Mutating a minibinder against a Zunongwangia DUF5640 protein

The target is a DUF5640 domain-containing protein from Zunongwangia.

Target sequence: MKKLFFCLGILLFFLTTSCNSDDGYDADPDLETRRKWLVNENEWKFSGLNFIDVNESDPAIIANLEQQLKNSLEQNVYIFNEDGTGSLIARQNRYAFNFKVSETEITLTGGIQDVWNGYDIDNGALTFFTKGESYISGKNLSYAVRLTYK

Starting binder: MVGLRVRRDDDGDDIEVFVVQRDDDDKRYEVVGVKAERDGDNVDVSAVLRDDDGKYSLLENTFLLDDDPDDDNVFSMPQRIILTPEQAAKALQ

Modelled complex:
Amino acid sequence: MKKLFFCLGILLFFLTTSCNSDDGYDADPDLETRRKWLVNENEWKFSGLNFIDVNESDPAIIANLEQQLKNSLEQNVYIFNEDGTGSLIARQNRYAFNFKVSETEITLTGGIQDVWNGYDIDNGALTFFTKGESYISGKNLSYAVRLTYK
Amino acid sequence: MVGLRVRRDDDGDDIEVFVVQRDDDDKRYEVVGVKAERDGDNVDVSAVLRDDDGKYSLLENTFLLDDDPDDDNVFSMPQRIILTPEQAAKALQ
């Protein structure tokens, strides 16, 4: 058996079958593994953002919006515990929450109420999409942004 | 959705802080308090709101103001931070 073809065959085969963890093969981490990565990181610190869409084309206005968002987020630290509790540390204050991880989103409830759609956890980096609105220099801006925590 | 707006007044000595609300948000908010701390061109602003249901919320941002008194800075993507009454009192100290 060629190792490369065998690995590819296993991936295709197991993508079509269900099953318990004993039978599952997945090049992408399963939900329990993603949850473990979320919890295993001691602190998730805000690292950056990238716009996916903005209803503005003037680079100076977009740069102002980016700086406003960074100022809002720069001191944020998230902590997730194995028991499903967590904390946001922002500007020396701590706000408690509960969280759930699903295939498509992470949901925060309690002191923080939020839904992180399209999240990804890659060993050491947490990313998710969010949407927002701003009003800068008389203009209503709407945007979609990918946030990164490390 | 609610947000914060800051601007420098015409004299340039004072910072004006506004809590802004979208037209399609029918909730009523009471501004319980505002704290603004200036360090040069940076302004740290915190606002505590109370909604119709008695829930406290925190809006918080650091603004960078320029010298143009006609420039507005508005942050309208506050995290939804829900405060206990004790946390609300602490946030305004």
């Amino acid at each position: 058996m060629k190792k490369l073809f065998f690995c590819l065959g296993i991936l295709l085969f197991f993508l079509t079958t269900s099953c318990n963890s004993d039978d599952g093969y997945d090049a992408d981490p399963d939900l329990e593994t993603r949850r473990k990565w979320l919890v295993n990181e001691n602190e998730w610190k805000f690292s950056g953002l990238n716009f996916i869409d903005v209803n503005e084309s003037d680079p100076a206005i977009i740069a102002n919006l980016e700086q406003q968002l960074k100022n809002s987020l720069e001191q944020n630290v998230y902590i997730f515990n194995e028991d499903g509790t967590g904390s946001l540390i922002a500007r020396q204050n701590r706000y408690a929450f509960n969280f759930k991880v699903s295939e498509t989103e992470i949901t925060l409830t309690g002191g923080i109420q939020d839904v992180w759609n399209g999240y990804d956890i890659d060993n050491g980096a947490l990313t998710f999409f969010t949407k927002g609105e701003s009003y800068i220099s008389g203009k209503n801006l709407s945007y979609a942004v990918r946030l990164t925590y490390k | 959705m609610v947000g914060l707006r800051v601007r420098r007044d015409d004299d340039g000595d004072d910072i004006e802080v506004f809590v802004v609300q979208r037209d399609d948000d029918d909730k009523r908010y009471e501004v319980v308090g505002v704290k603004a701390e200036r360090d040069g061109d940076n302004v740290d602003v915190s606002a505590v709101l109370r909604d119709d249901d008695g829930k406290y919320s925190l809006l918080e941002n650091t603004f960078l103001l320029d010298d143009d008194p006609d420039d507005d800075n508005v942050f309208s993507m506050p995290q939804r931070i829900i405060l206990t009454p004790e946390q609300a009192a602490k946030a305004l100290q």

Every structure and binding outcome here came from prediction, and none was measured.

1. The modeled complex suggested that N61Q left binding about the same as in the starting design. The binder's strand residue N61 only grazed target Q68, S72 and R91, and the longer glutamine did likewise. Binder T62 gained a backbone hydrogen bond to target S72, with no evident benefit. The starting design remained the parent, the best so far on which the next mutations were made.

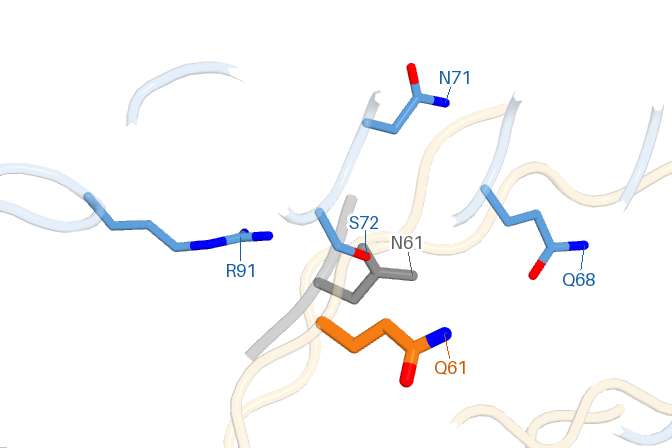
N61Q near target Q68, N71, S72 and R91, with the old side chain gray, the new one orange and target residues blue. Each close-up shows one of several predicted models, with close polar atoms joined by dashes; the discussion ignores those that don't recur across predictions.

2. I81W/I82H was predicted to reduce affinity relative to the parent. On the binder's last strand, I81 had packed against target Y95 and I112, while I82 made a backbone hydrogen bond with target G111. The variant could not be placed confidently on the target. A bulky tryptophan may have disturbed this pairing, but its effect could not be separated from the histidine's.

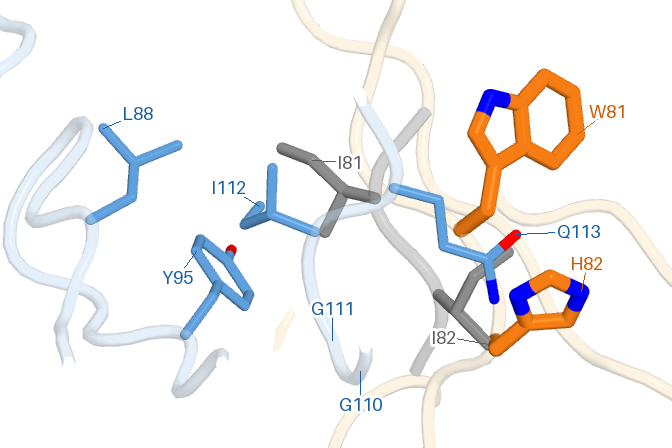
I81W/I82H laid onto the parent's pose, with target L88, Y95, G111, I112 and Q113.

3. S76D seemed to hurt predicted binding. The binder's strand residue S76 had hydrogen-bonded to the backbone of target E133, and with aspartate no reliable pose emerged. Aspartate lacks serine's hydroxyl donor and would bring a negative charge close to a glutamate, either of which could explain the loss.

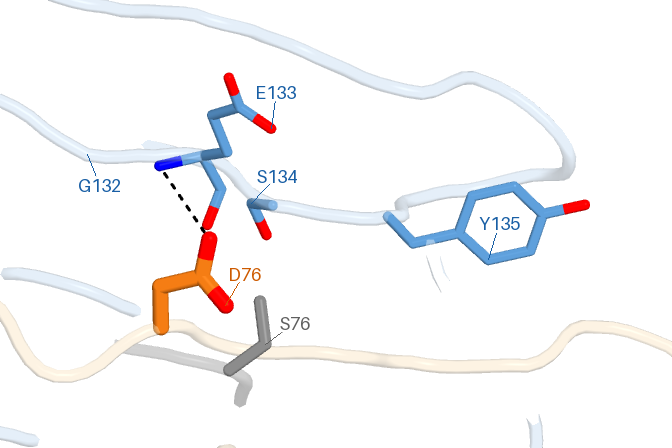
S76D beside target G132, E133, S134 and Y135.

4. Modeling suggested that R22I loosened binding. From a binder loop, R22 had lain against target E133 and formed a salt bridge with it. Isoleucine is short and uncharged, and the variant's placement was uncertain, so that charge pair probably helped anchor the parent.

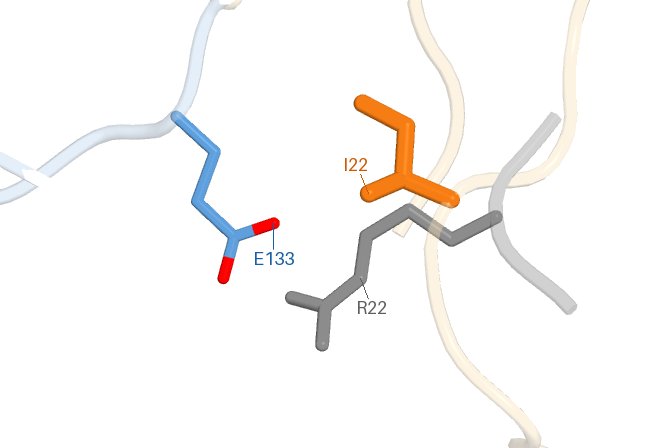
R22I next to target E133.

5. F75M/I82F was predicted to enhance affinity. Binder F75 had rested on target S72, whereas the flexible methionine packed against Q68 and L69 of the same helix. Binder F82 kept the backbone bond to target G111 and added packing on G111 and Q113. Elsewhere, binder N42 and T62 gained hydrogen bonds to target N71 and S72, respectively, and binder L64 settled against target Q67. A closer fit at either mutated site could have been responsible. This design became the parent.

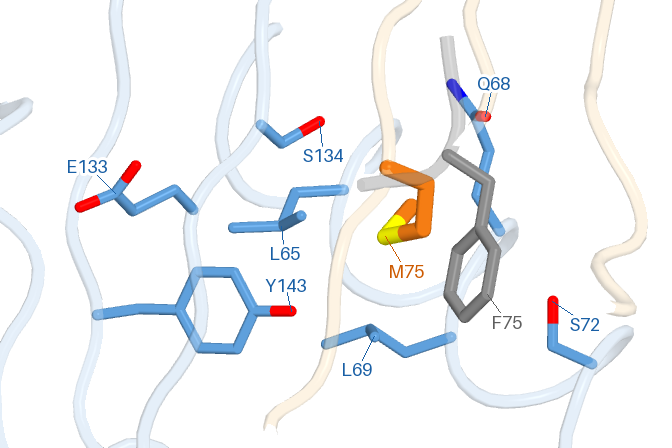
F75M with target L65, Q68, L69, S72 and E133.

6. R22N/E60D/F63L/Q79H seemed to hurt predicted binding badly, and no trustworthy pose was found. In the parent, binder R22 and E60 formed salt bridges with target E133 and R91, respectively. Binder Q79 hydrogen-bonded to target Y78 and packed on I112 and D114, while binder F63 hardly reached target Q68. Losing the arginine was a plausible contributor, given R22I, but the other mutations could also have mattered.

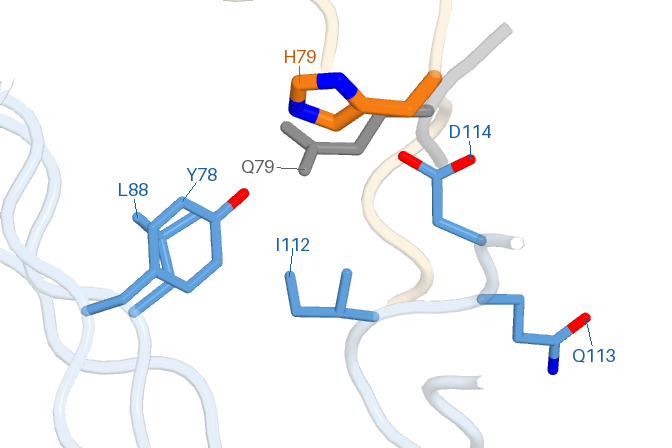
Q79H among target Y78, L88, I112, Q113 and D114.

7. The model suggested that N42D/M77F/R80Y/I81R greatly weakened binding. Binder N42 had hydrogen-bonded to target N71, and binder M77 had brushed target L69, T130, K131 and Y143. Binder R80 had paired backbones with target Q113, next to the hydrophobic contact made by I81. The variant had no dependable pose. Putting a charge where I81 met target Y95 and I112 looked costly, though this design did not isolate it.

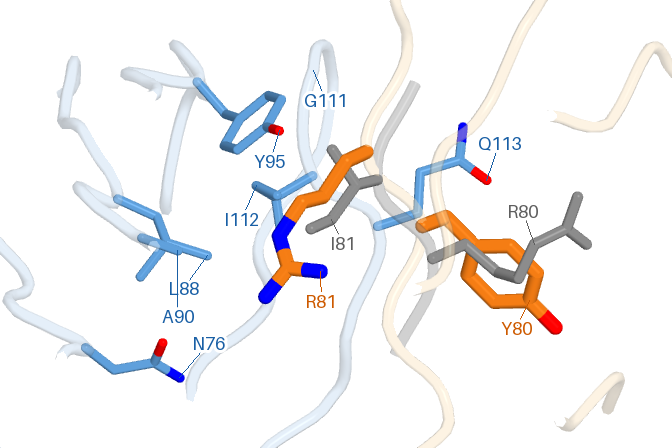
I81R and R80Y near target L88, Y95, G111, I112 and Q113.

8. Q87Y was predicted to reduce affinity. Q87, in the binder's helix, only skimmed target R94 and Y95, and tyrosine found no lasting contact. Binder T62 gained a hydrogen bond to the backbone of target N71, but binder N42 lost its bond to that residue and binder L64 lost its packing on target Q67 and Q68. The cost may have arisen along this target helix, though the contacts did not show how it spread there.

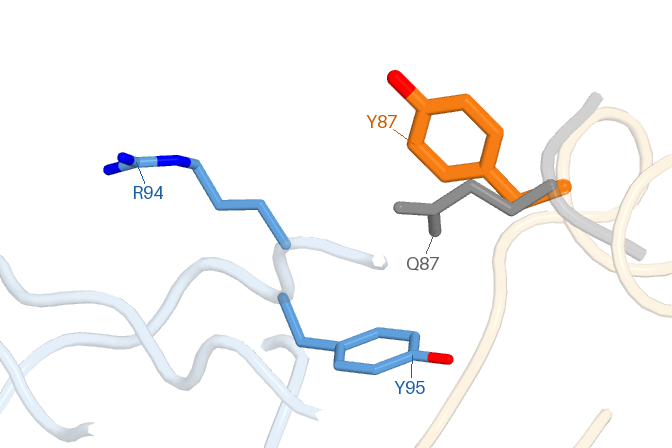
Q87Y beside target R94 and Y95.

9. I81L seemed to hurt predicted binding severely. Isoleucine had packed on target Y95 and I112, and with leucine the complex could not be modeled with confidence. The two are equally large and similarly hydrophobic, so shape was the likely issue. Isoleucine branches next to the backbone, which suits a strand and may have helped hold this one against the target.

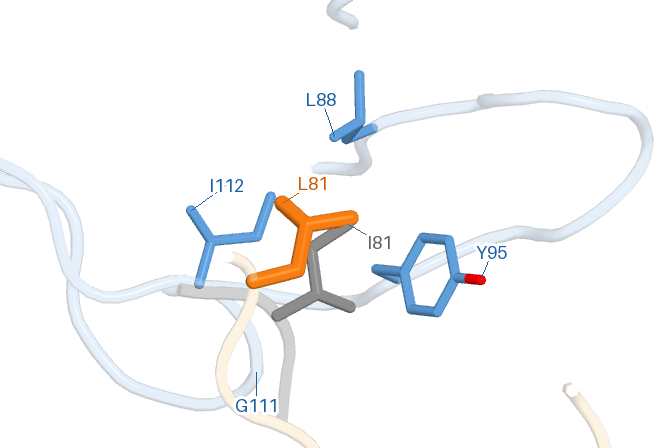
I81L with target L88, Y95, G111 and I112.

10. Modeling suggested that D44E/E60V loosened binding considerably. The binder's strand residues D44 and E60 had both formed salt bridges with target R91, and E60 had also packed against it. The variant lacked a convincing pose. Lengthening one acid while replacing the other with a small valine may have left R91 with neither a well-placed charge nor much surface to lie on.

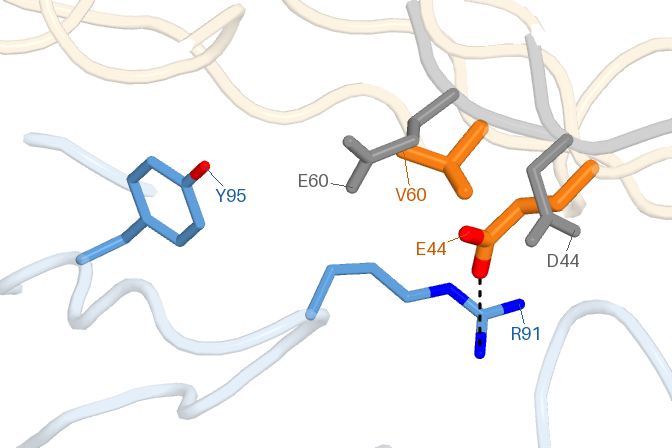
D44E/E60V near target R91 and Y95.

11. I81Y was predicted to lower affinity. The tyrosine kept the packing on target Y95 and I112 and reached L88 and A90 too, while binder M75 gained a backbone bond with target Y135. However, binder N42 lost its hydrogen bond to target N71, E60 its salt bridge to target R91, and L64 its packing on target Q68. The ring apparently fitted at the expense of other parts of the interface, so more local contact did not make a better design.

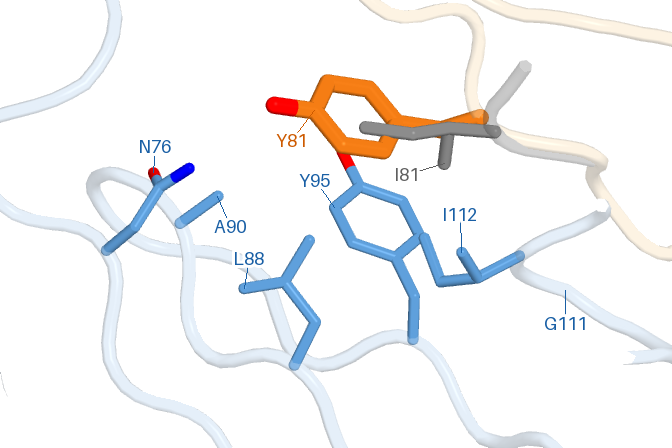
I81Y among target L88, A90, Y95 and I112.

12. F82T/Q87M seemed very damaging to predicted binding, leaving the binder's position unresolved. Binder F82 had covered target G111 and Q113 as well as bonding to the G111 backbone, whereas binder Q87 had scarcely met target R94 and Y95. A small, polar threonine would offer less packing surface. Still, Q87Y had shown that position 87 could matter, so neither mutation could take the blame alone.

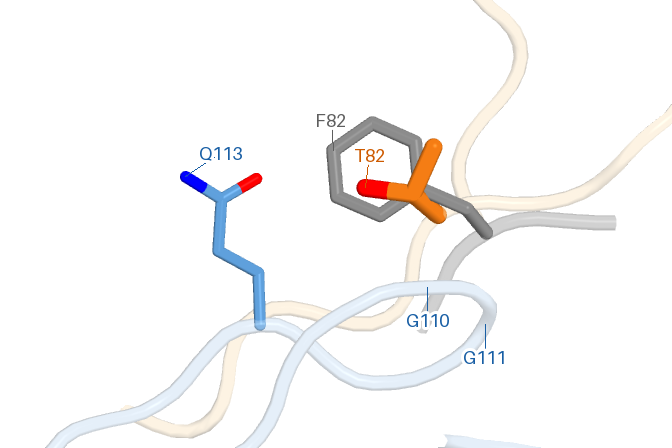
F82T beside target G110, G111 and Q113.

13. The modeled complex suggested that Q79W weakened binding. In its binder loop, Q79 had hydrogen-bonded to target Y78 and packed on I112 and D114. Tryptophan held no consistent contact, and the binder shifted to a pose in which its N61 hydrogen-bonded to target S72. The ring was probably too large for the original arrangement.

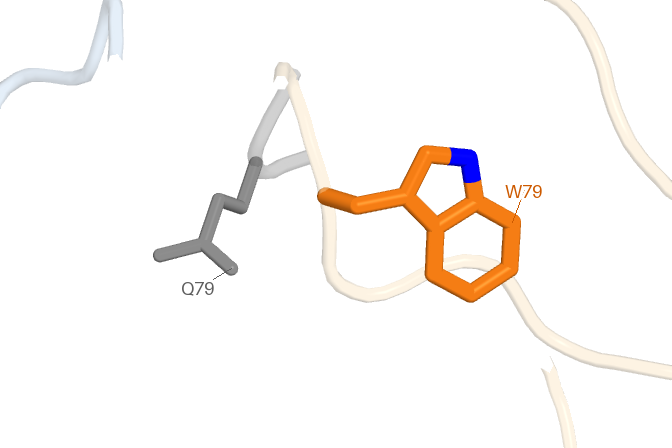
Q79W, with the old binder laid onto the new pose and no target residue close enough to be drawn.

14. Q79G was predicted to enhance affinity. Glycine gave up the glutamine's hydrogen bond and packing and only grazed target Q113 and D114, while binder L64 gained a backbone hydrogen bond to target Q68. The local contacts did not explain the gain. Less bulk or greater backbone freedom may have let the neighboring strands seat better, which would also fit the result with tryptophan. This design became the parent.

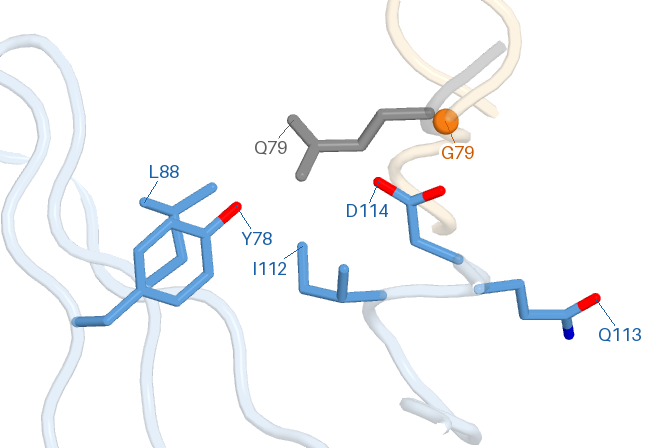
Q79G near target Y78, I112, Q113 and D114.

15. E60W/N61Y/R80I/F82Y seemed to help predicted binding. In this parent, binder E60 merely packed on target R91. Tryptophan, with its broad ring and NH donor, packed on target A90, R91 and Y95 and hydrogen-bonded to the backbone of S72. Binder Y61 stayed as peripheral as the asparagine had been. Binder I80 kept the backbone bond with target Q113 and added packing on it, while Y82 retained the bond to target G111 and packed on Q113 but no longer on G111. Elsewhere, binder M1 and M75 gained packing on target G132 and L65, respectively, S76 gained a bond to the target E133 backbone, and I81 lost touch with target I112. W60 showed the richest new contacts, but no mutation was tested alone. The whole set was carried forward.

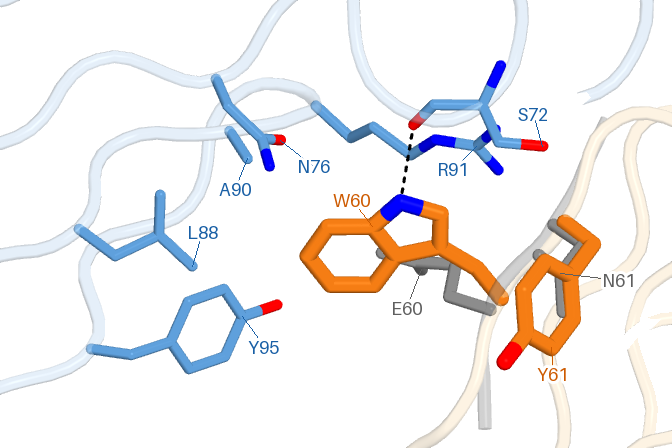
E60W and N61Y with target S72, A90, R91 and Y95.

16. Modeling suggested that W60Y/N73H/P78A/G79D loosened binding sharply, with no credible pose. The mutations replaced the binder tryptophan spanning target S72, A90, R91 and Y95, and the binder asparagine that hydrogen-bonded to target Q68. Binder P78 and G79 had only light contacts, including with target D114, but may have shaped their loop. An aspartate there could also repel D114. These possible causes could not be separated.

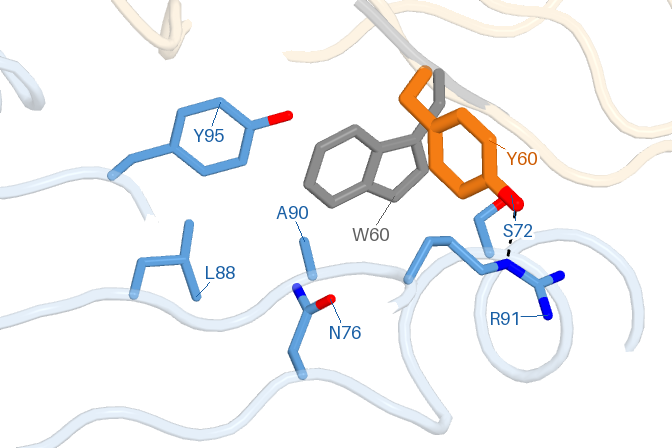
W60Y near target S72, A90, R91 and Y95.

The best design overall was number 15, which carried E60W/N61Y/F75M/Q79G/R80I/I82Y relative to the start. It was predicted to bind far better than the starting design, with a confidently modeled interface.

Final binder: MVGLRVRRDDDGDDIEVFVVQRDDDDKRYEVVGVKAERDGDNVDVSAVLRDDDGKYSLLWYTFLLDDDPDDDNVMSMPGIIYLTPEQAAKALQ

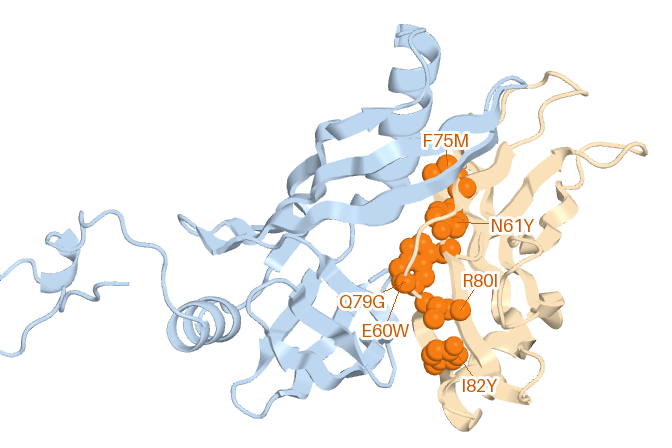
The final complex, with the target pale blue, the binder pale orange and the side chains that differ from the start as orange spheres.

For this target, the predictions favored backbone pairing backed by well-fitted side chains. Binder V74 and S76 paired with target Y135 and E133, and binder I80 and Y82 with target Q113 and G111. Near target E133, they favored a positive arginine at binder position 22 and a small hydrogen-bond donor at 76. Along the target helix, the best design used nonpolar L64, M75 and M77 for packing, and polar N42, T62 and N73 for hydrogen bonds. Target Y95 was met by binder L58, W60, I81 and L83, with isoleucine preferred at 81 over everything tried. Glycine was favored at 79. Tryptophan at 60, methionine at 75, isoleucine at 80 and an aromatic ring at 82 were supported only as parts of combinations.

The predictions argued against removing the charge at binder position 22, adding an acid at 76, placing a large ring at 79 or 87, and replacing I81, even with leucine.